Scientist: The target is a DUF6970 domain-containing protein from Xanthomonadales, possibly a single domain of it: MKAATIALALLATLATSGAACATKVQATAPWLDQLVARFQAEAVANPPRRILRYRYRGQTVYYVPPSCCDQPGILYDEAGTQVCEPDGGISGRGDGRCTDFHEQRSAESLIWSDSRSR

The starting design is a nanobody: EVQLVESGGGLVQPGGSLRLSCAASGFSEYLFGNIGWVRRAPGKGEELVARIYTLFGTTSYADSVKGRFTISADISKNTAYLQMNSLRVEDTAVYYCASIGRDLRQGKLYPRYWGQGTLVTVSS

The predicted pose of the binder on its target:
């Protein structure tokens, strides 16, 4: 009954902060930290593992390029659910579910790369 | 090469238990995503009975198996498990392990990879 005034002040601050800071604030989510930890627990790959963020089909996605041999590249949605394999695999052409990814991706940002040599 | 291999099926009496295993090879990072168990009974469609998001351990179950089935994963072994308790004749099916993805355009879950299945028969 009497909480309406507090909600109004919060809405005003959210509106201004959302407009000013959204483009460059942060990139990591908890699932990304766990994926990085898994990669770091494995021997360094050749080439070393990377995680890149893009805009694709109106959404934020995360891309892990192919590693050695017949390993596929992997695209994750913002929640960490696997979406498709845009490249790699035995055919080198991924799983066929996002064949336009490399042509249509934008807003590339490096999230993490494995700095270990070898 | 990416492979999922199911094991642990067999013949069991009603009320009994079985534990299915799903060994993944050729894509350890794929086991980080979503792993599910899908079953197919004769004359019926496919049913996703259990799913686990391996990085967080978050699970979901079909209403038909809630309280009886438990999905789990051992990331260090690239293996997922389905513990099936209090089995009923209606649970008779071929059980498939699947890697589950999300279709960005439709927002639906879909099986990205699946194995050849393991038969579970529940009968007296």
């Amino acid at each position: 009954m009497k909480a309406a005034t507090i909600a109004l002040a919060l809405l005003a601050t959210l509106a201004t902060s959302g407009a000013a800071c959204a483009t460059k604030v942060q990139a990591t989510a908890p699932w990304l930290d766990q994926l990085v930890a898994r990669f770091q627990a494995e021997a360094v790959a050749n080439p070393p593992r990377r995680i890149l963020r893009y805009r694709y089909r109106g959404q934020t996605v995360y891309y892990v390029p192919p590693s050695c041999c017949d390993q596929p590249g992997i695209l994750y949605d913002e929640a960490g659910t696997q979406v498709c394999e845009p490249d790699g695999g035995i055919s080198g052409r991924g799983d066929g579910r996002c064949t336009d990814f490399h042509e249509q991706r934008s807003a590339e940002s490096l999230i993490w790369s494995d700095s270990r040599s070898r | 090469e990416v492979q999922l291999v199911e094991s642990g099926g067999g013949l069991v009496q009603p009320g009994g238990s079985l534990r299915l295993s799903c060994a993944a090879s050729g894509f350890s990072e794929y086991l980080f995503g979503n792993i599910g168990w899908v079953r197919r009974a004769p004359g019926k469609g496919e049913e996703l009975v259990a799913r686990i998001y391996t990085l967080f351990g978050t699970t979901s179950y079909a209403d038909s198996v809630k309280g009886r089935f438990t999905i789990s994963a051992d990331i260090s072994k690239n293996t997922a498990y389905l513990q099936m308790n209090s089995l009923r004749v209606e649970d008779t099916a071929v059980y498939y392990c699947a890697s589950i993805g999300r279709d960005l355009r439709q927002g639906k879950l879909y099986p990205r990879y699946w194995g050849q299945g393991t038969l579970v028969t529940v009968s007296s």

How does it sit on the target?

Colleague: The structures and binding effects here may be plausible, but all are computed rather than measured. Numbering is sequential along each chain, with no antibody scheme.

In the binder's CDR1, Glu29 pairs with target Arg49, and Phe32 rests on target Leu35 and Arg38. In CDR2, Leu55 and Phe56 lie against the helical region around target Trp31. In CDR3, Arg102 forms a salt bridge with target Asp77, Leu104 meets target Tyr56 and Val83, and Arg112 and Tyr113 engage target Glu85.

Scientist: What does Gly101His + Tyr110Phe do in the binder's CDR3?

Colleague: Gly101 only grazes target Thr81 and Gln82, while Tyr110 hydrogen-bonds to the backbone of target Val83 and leans on Arg97. The pair is predicted to strengthen binding, and this variant becomes the parent sequence.

His101 lies against target Gln82 and hydrogen-bonds to it. Phe110 keeps the Arg97 contact but loses the bond to Val83. Adding a polar side chain where there was none may outweigh that loss, though the two effects cannot be separated.

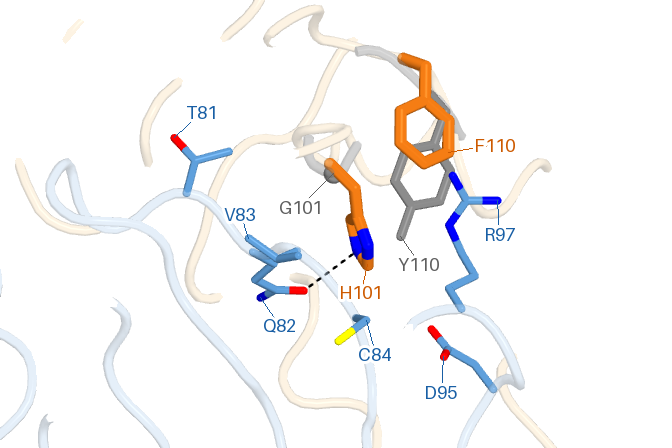
Gly101His + Tyr110Phe near target Gln82, Val83 and Arg97, with old side chains gray, new ones orange and target residues blue. Throughout, dashed lines are the polar contacts of just the one model drawn; a bond that most other predictions lack is treated as absent in the text.

Scientist: What about Glu29Phe in CDR1?

Colleague: Besides its salt bridge with target Arg49, Glu29 touches Ile74 and has a backbone hydrogen bond to Gln82. The calculation favors the mutation, so it is carried forward.

Phe29 itself makes no stable target contact, but neighboring binder Tyr30 now settles against target Leu35, Arg38 and Phe39, while binder Phe32 leaves Arg38. The benefit is probably indirect, through a rearranged loop that brings Tyr30 onto the helix.

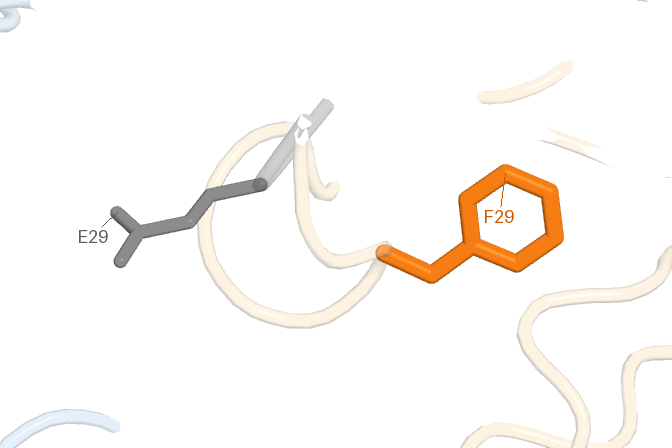
Glu29Phe, with the old binder superimposed on the new pose and no target residue near enough to draw.

Scientist: How does Tyr53Asn in CDR2 fare?

Colleague: In the parent sequence, Tyr53 rests against target Trp31. The mutation is predicted to be harmless but no real help, and is not kept. Asn53 just brushes target Gly80, which suggests that the ring's contact is dispensable.

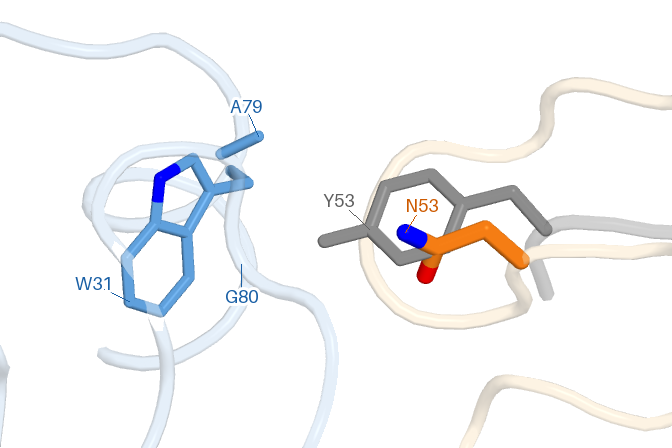
Tyr53Asn with target Trp31, Ala79 and Gly80.

Scientist: And Leu55Tyr, in the same loop?

Colleague: Leu55 sits against Gln34 on the target's helix. Tyrosine is predicted to weaken binding greatly. The variant has no reliable modelled placement, so its contacts cannot be read. Perhaps the ring is too bulky for the space leucine occupies.

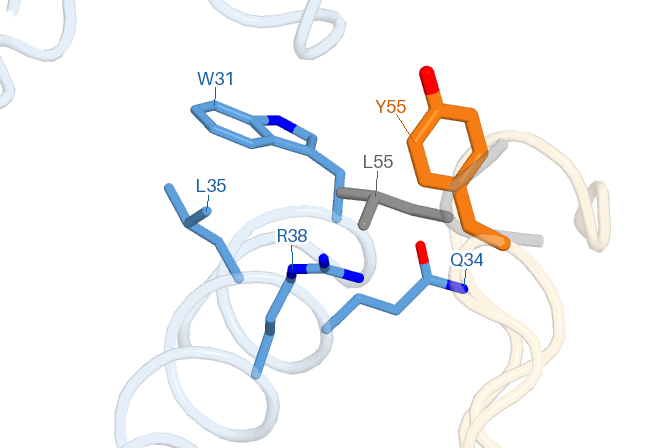
Leu55Tyr with target Trp31, Gln34, Leu35 and Arg38.

Scientist: What happens with Leu31Tyr + Leu55Glu?

Colleague: Leu31, in CDR1, contacts target Phe39 and Ile74 and has a backbone hydrogen bond to Tyr76. Leu55 again starts against target Gln34. This variant comes out far behind in the prediction.

No trustworthy binding arrangement emerges. Both mutations put polar groups near hydrophobic target residues, a plausible cost, but either or both could be responsible.

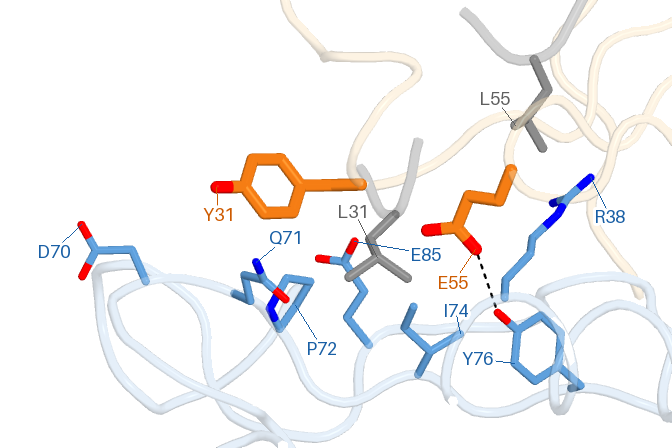
Leu31Tyr + Leu55Glu with target residues including Arg38, Ile74 and Tyr76.

Scientist: How about Tyr53Asn + Arg102Tyr?

Colleague: Tyr53 touches target Trp31. Arg102 lies along target Asp77 and Thr81, forms the salt bridge with Asp77, and shares a backbone-to-backbone hydrogen bond with Gln82. The combination is disfavored by the calculation.

Asn53 scarcely reaches target Ala79. Tyr102 keeps the Thr81 contact and the backbone bond but loses Asp77, and binder Leu104 loses its backbone bond to target Gln59. Since Tyr53Asn alone is about neutral, Arg102Tyr is the likely cause, probably through the missing charge pair.

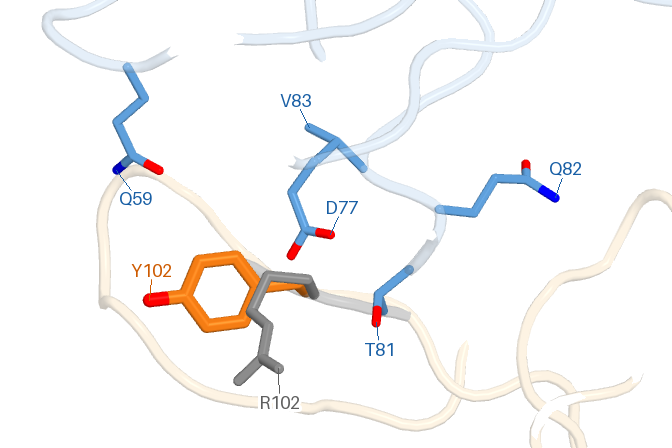
Arg102Tyr with target Gln59, Asp77, Thr81 and Gln82.

Scientist: What does Leu104Val do in CDR3?

Colleague: Leu104 nestles among target Tyr56, Gln59 and Val83, with its backbone bonded to Gln59. The mutation is predicted to be very harmful.

Val104 retains the backbone bond and the Val83 contact, but no longer packs against Tyr56 or Gln59. Valine is hydrophobic too, but shorter and branched nearer the backbone, so this site appears to need leucine's reach and shape.

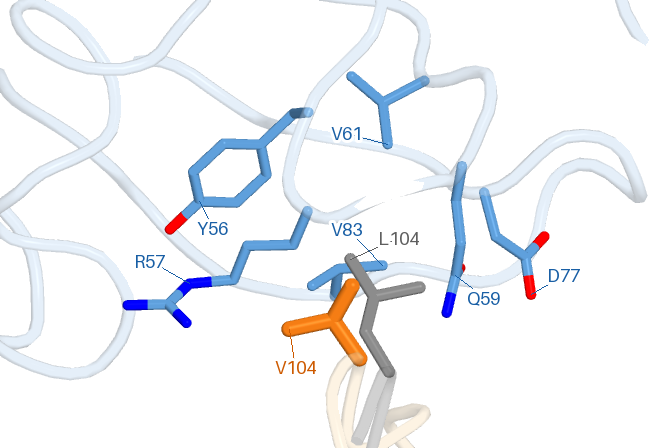
Leu104Val with target Tyr56, Arg57, Gln59 and Val83.

Scientist: And Arg102Gln by itself?

Colleague: Arg102 holds target Asp77, Thr81 and the Gln82 backbone, as before. Glutamine is predicted to weaken binding.

Like tyrosine, it preserves the Thr81 contact and the backbone bond while giving up Asp77. Two quite different neutral side chains share that loss, which points to the positive charge as arginine's contribution.

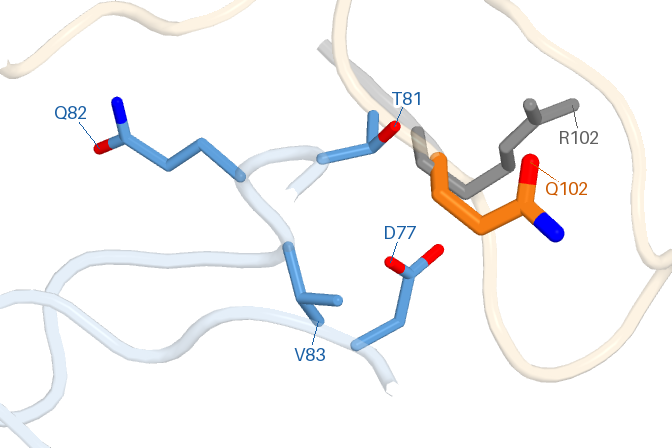
Arg102Gln with target Asp77, Thr81, Gln82 and Val83.

Scientist: What about Ile100Leu + His101Gly in CDR3?

Colleague: Ile100 makes only glancing contact with target Thr81, and His101 rests on Gln82. The calculation strongly disfavors this variant.

Leu100 hardly reaches Gln82, and Gly101 only skims Thr81 and Gln82. Binder Arg112 gains a salt bridge with target Glu85, evidently not enough to compensate. The result fits a useful role for histidine's packing, though the mutation at position 100 could also disturb the loop.

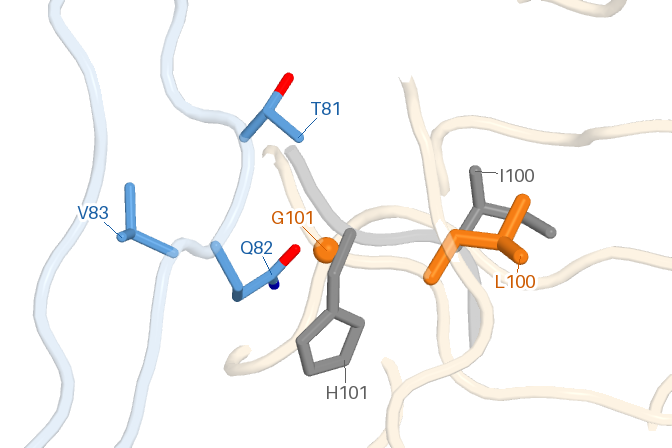
Ile100Leu + His101Gly with target Thr81, Gln82 and Val83.

Scientist: How does Phe56Ser + Phe110Tyr turn out?

Colleague: Phe56, in CDR2, covers target Pro30, Trp31 and Gln34, and Phe110 leans on target Arg97. The variant comes out ahead in the prediction and becomes the parent sequence, retaining Phe29 and His101.

Ser56 has just a faint contact with Gln34, while the restored Tyr110 both packs against Arg97 and hydrogen-bonds to it. In CDR1, Gly26 gains a backbone bond to target Gln71 and Phe27 meets target Pro72 and Ile74, as Phe32 withdraws from Ile74 and Gln82. The hydroxyl's bond or the resettled CDR1 may explain the gain, but neither mutation can be credited alone.

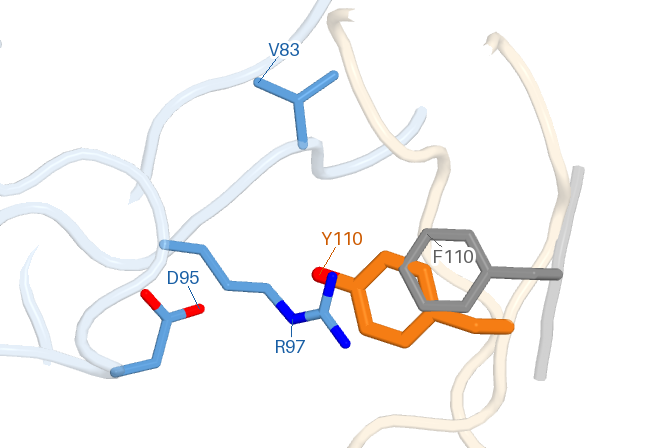
Phe110Tyr with target Val83, Asp95 and Arg97.

Scientist: What does Tyr53Asp + Tyr110Phe do from there?

Colleague: Tyr53 now only grazes target Ala79 and Thr81, and Tyr110 has its packing and hydrogen bond with target Arg97. Together the mutations are predicted to be harmful.

Asp53 makes little contact, just brushing Ala79, and Phe110 stays on Arg97 without the hydrogen bond. Binder Asp103 loses its salt bridge to that arginine, and binder Arg112 switches from target Glu85 to Asp95. The hydroxyl may help organize this polar network. However, Tyr110Phe is also part of an earlier favored variant, so the new charge at position 53 could be the cost.

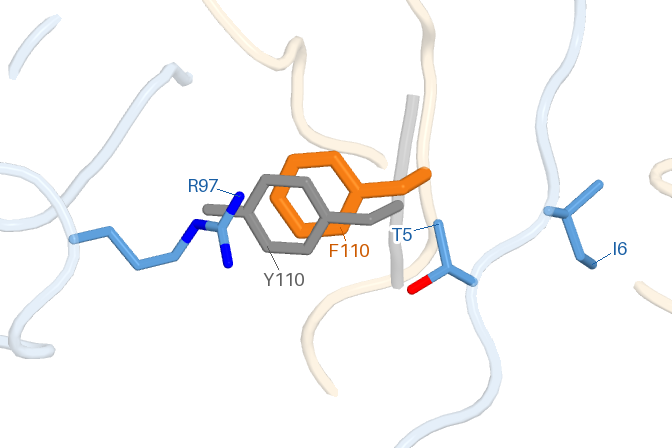
Tyr110Phe, with the old binder superimposed on the new pose, and target Thr5, Ile6 and Arg97.

Scientist: And Leu55Asp + Arg102Gly?

Colleague: In this parent sequence, Leu55 contacts target Trp31, Gln34 and Leu35. Arg102 has its salt bridge to target Asp77 and its backbone bond to Gln82. Predicted binding is much weaker.

The nanobody cannot be placed with confidence. Putting a charge against a largely hydrophobic patch and removing a salt bridge could each hurt, and their shares are unknown.

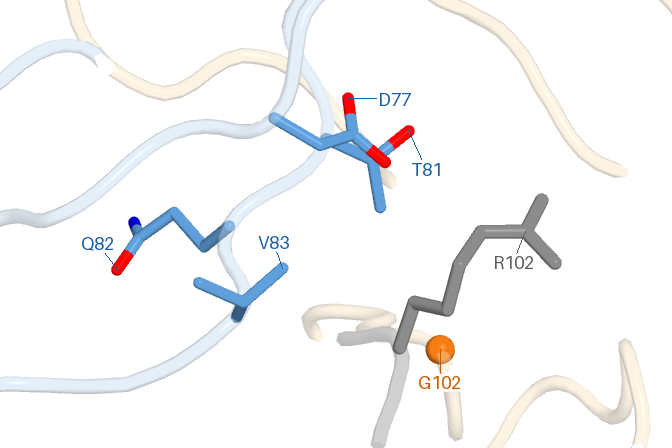
Arg102Gly, with the variant overlaid on the parent sequence's pose, beside target Asp77, Thr81 and Gln82.

Scientist: What about Leu55Val alone?

Colleague: Leu55 starts on the same patch of target Trp31, Gln34 and Leu35. Valine falls far behind in the prediction.

Again there is no dependable pose to supply contacts. With both the smaller valine and the larger tyrosine strongly disfavored, the helix seems to select for leucine's particular size and shape.

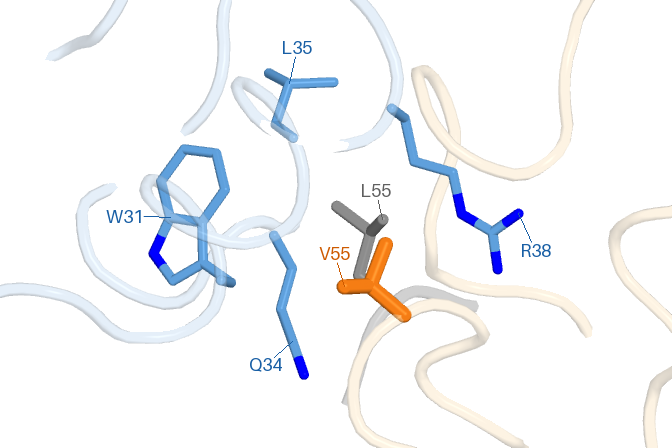
Leu55Val, with the variant overlaid on the parent sequence's pose, beside target Trp31, Gln34 and Leu35.

Scientist: How does Leu31Phe + Arg102Phe fare?

Colleague: Leu31 lies against target Phe39 and Ile74, with backbone hydrogen bonds to Tyr76 and Gln82. Arg102 bonds to target Asp77 and the Gln82 backbone. The pair is heavily disfavored by the calculation.

The modelled complex is too uncertain to interpret. Phe102 cannot form a salt bridge, and Phe31 may crowd its site, but neither effect is isolated.

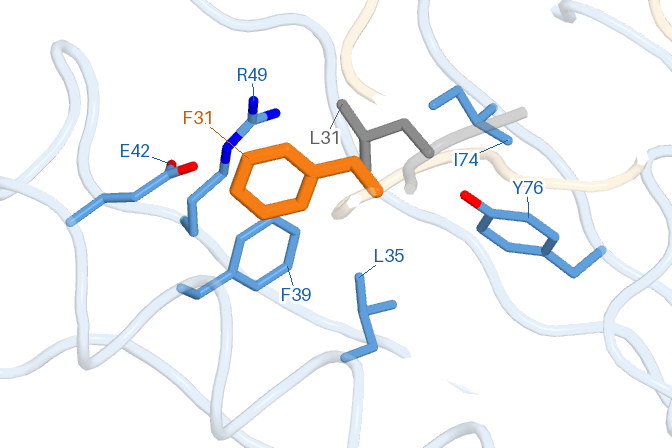
Leu31Phe, with the variant overlaid on the parent sequence's pose, beside target Phe39, Ile74 and Tyr76.

Scientist: What does Leu104His do?

Colleague: Leu104 now touches target Tyr56, Arg57, Gln59 and Val83, and keeps its backbone bond to Gln59. Histidine is predicted to weaken binding sharply.

His104 retains only the Val83 contact, and binder Asp103 loses its salt bridge with target Arg97. A flat, polar ring apparently cannot fill this site as leucine does, consistent with the shape preference suggested by valine.

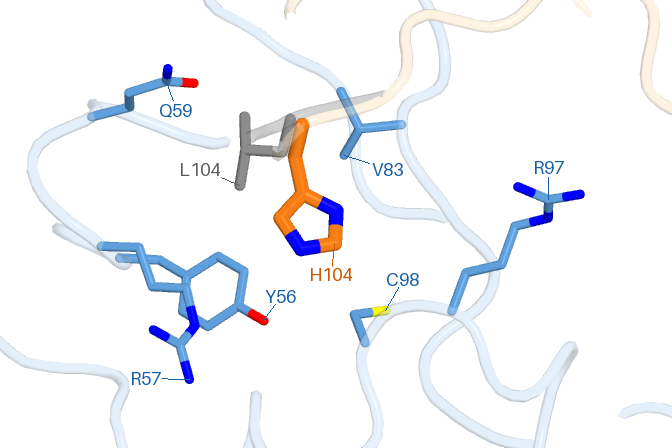
Leu104His with target Tyr56, Arg57, Gln59, Val83 and Arg97.

Scientist: Which design is best overall?

Colleague: It is the one carrying Glu29Phe + Phe56Ser + Gly101His, with position 110 back at tyrosine: EVQLVESGGGLVQPGGSLRLSCAASGFSFYLFGNIGWVRRAPGKGEELVARIYTLSGTTSYADSVKGRFTISADISKNTAYLQMNSLRVEDTAVYYCASIHRDLRQGKLYPRYWGQGTLVTVSS

It comes out far ahead of the starting design in the prediction, and its interface is modelled with confidence.

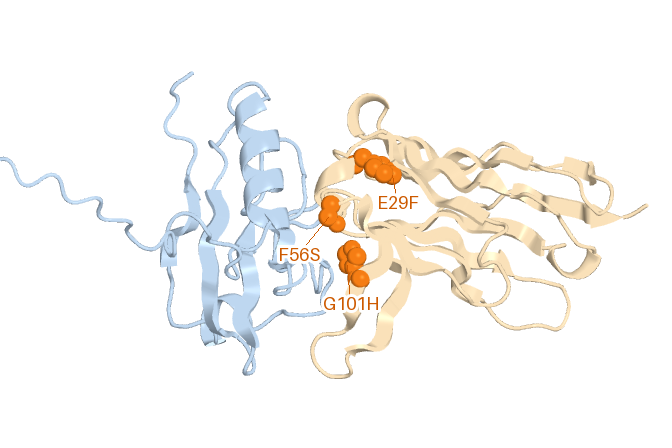
The whole final complex, with the target pale blue, the binder pale orange and the side chains that differ from the start as orange spheres.

Scientist: So what does this target want from a binder?

Colleague: The predictions most clearly favor leucine at binder position 55, against target Trp31, Gln34 and Leu35, and at position 104, against target Tyr56 and Val83. They also favor a positive arginine at 102, facing target Asp77.

With less certainty, because these positions change only in pairs, they favor binder Leu31 against target Phe39 and Ile74, His101 on target Gln82, and Tyr110 on target Arg97. Phenylalanine is preferred to glutamate at binder position 29, apparently because it lets Tyr30 reach the helix. The rings at binder positions 53 and 56 seem dispensable.

The calculations argue against shortening Leu55 or Leu104, swapping either for the rings tried there, or neutralizing Arg102. Variants that include an acidic residue at 53 or 55, or an aromatic one at 31, are also disfavored, though always alongside a second mutation.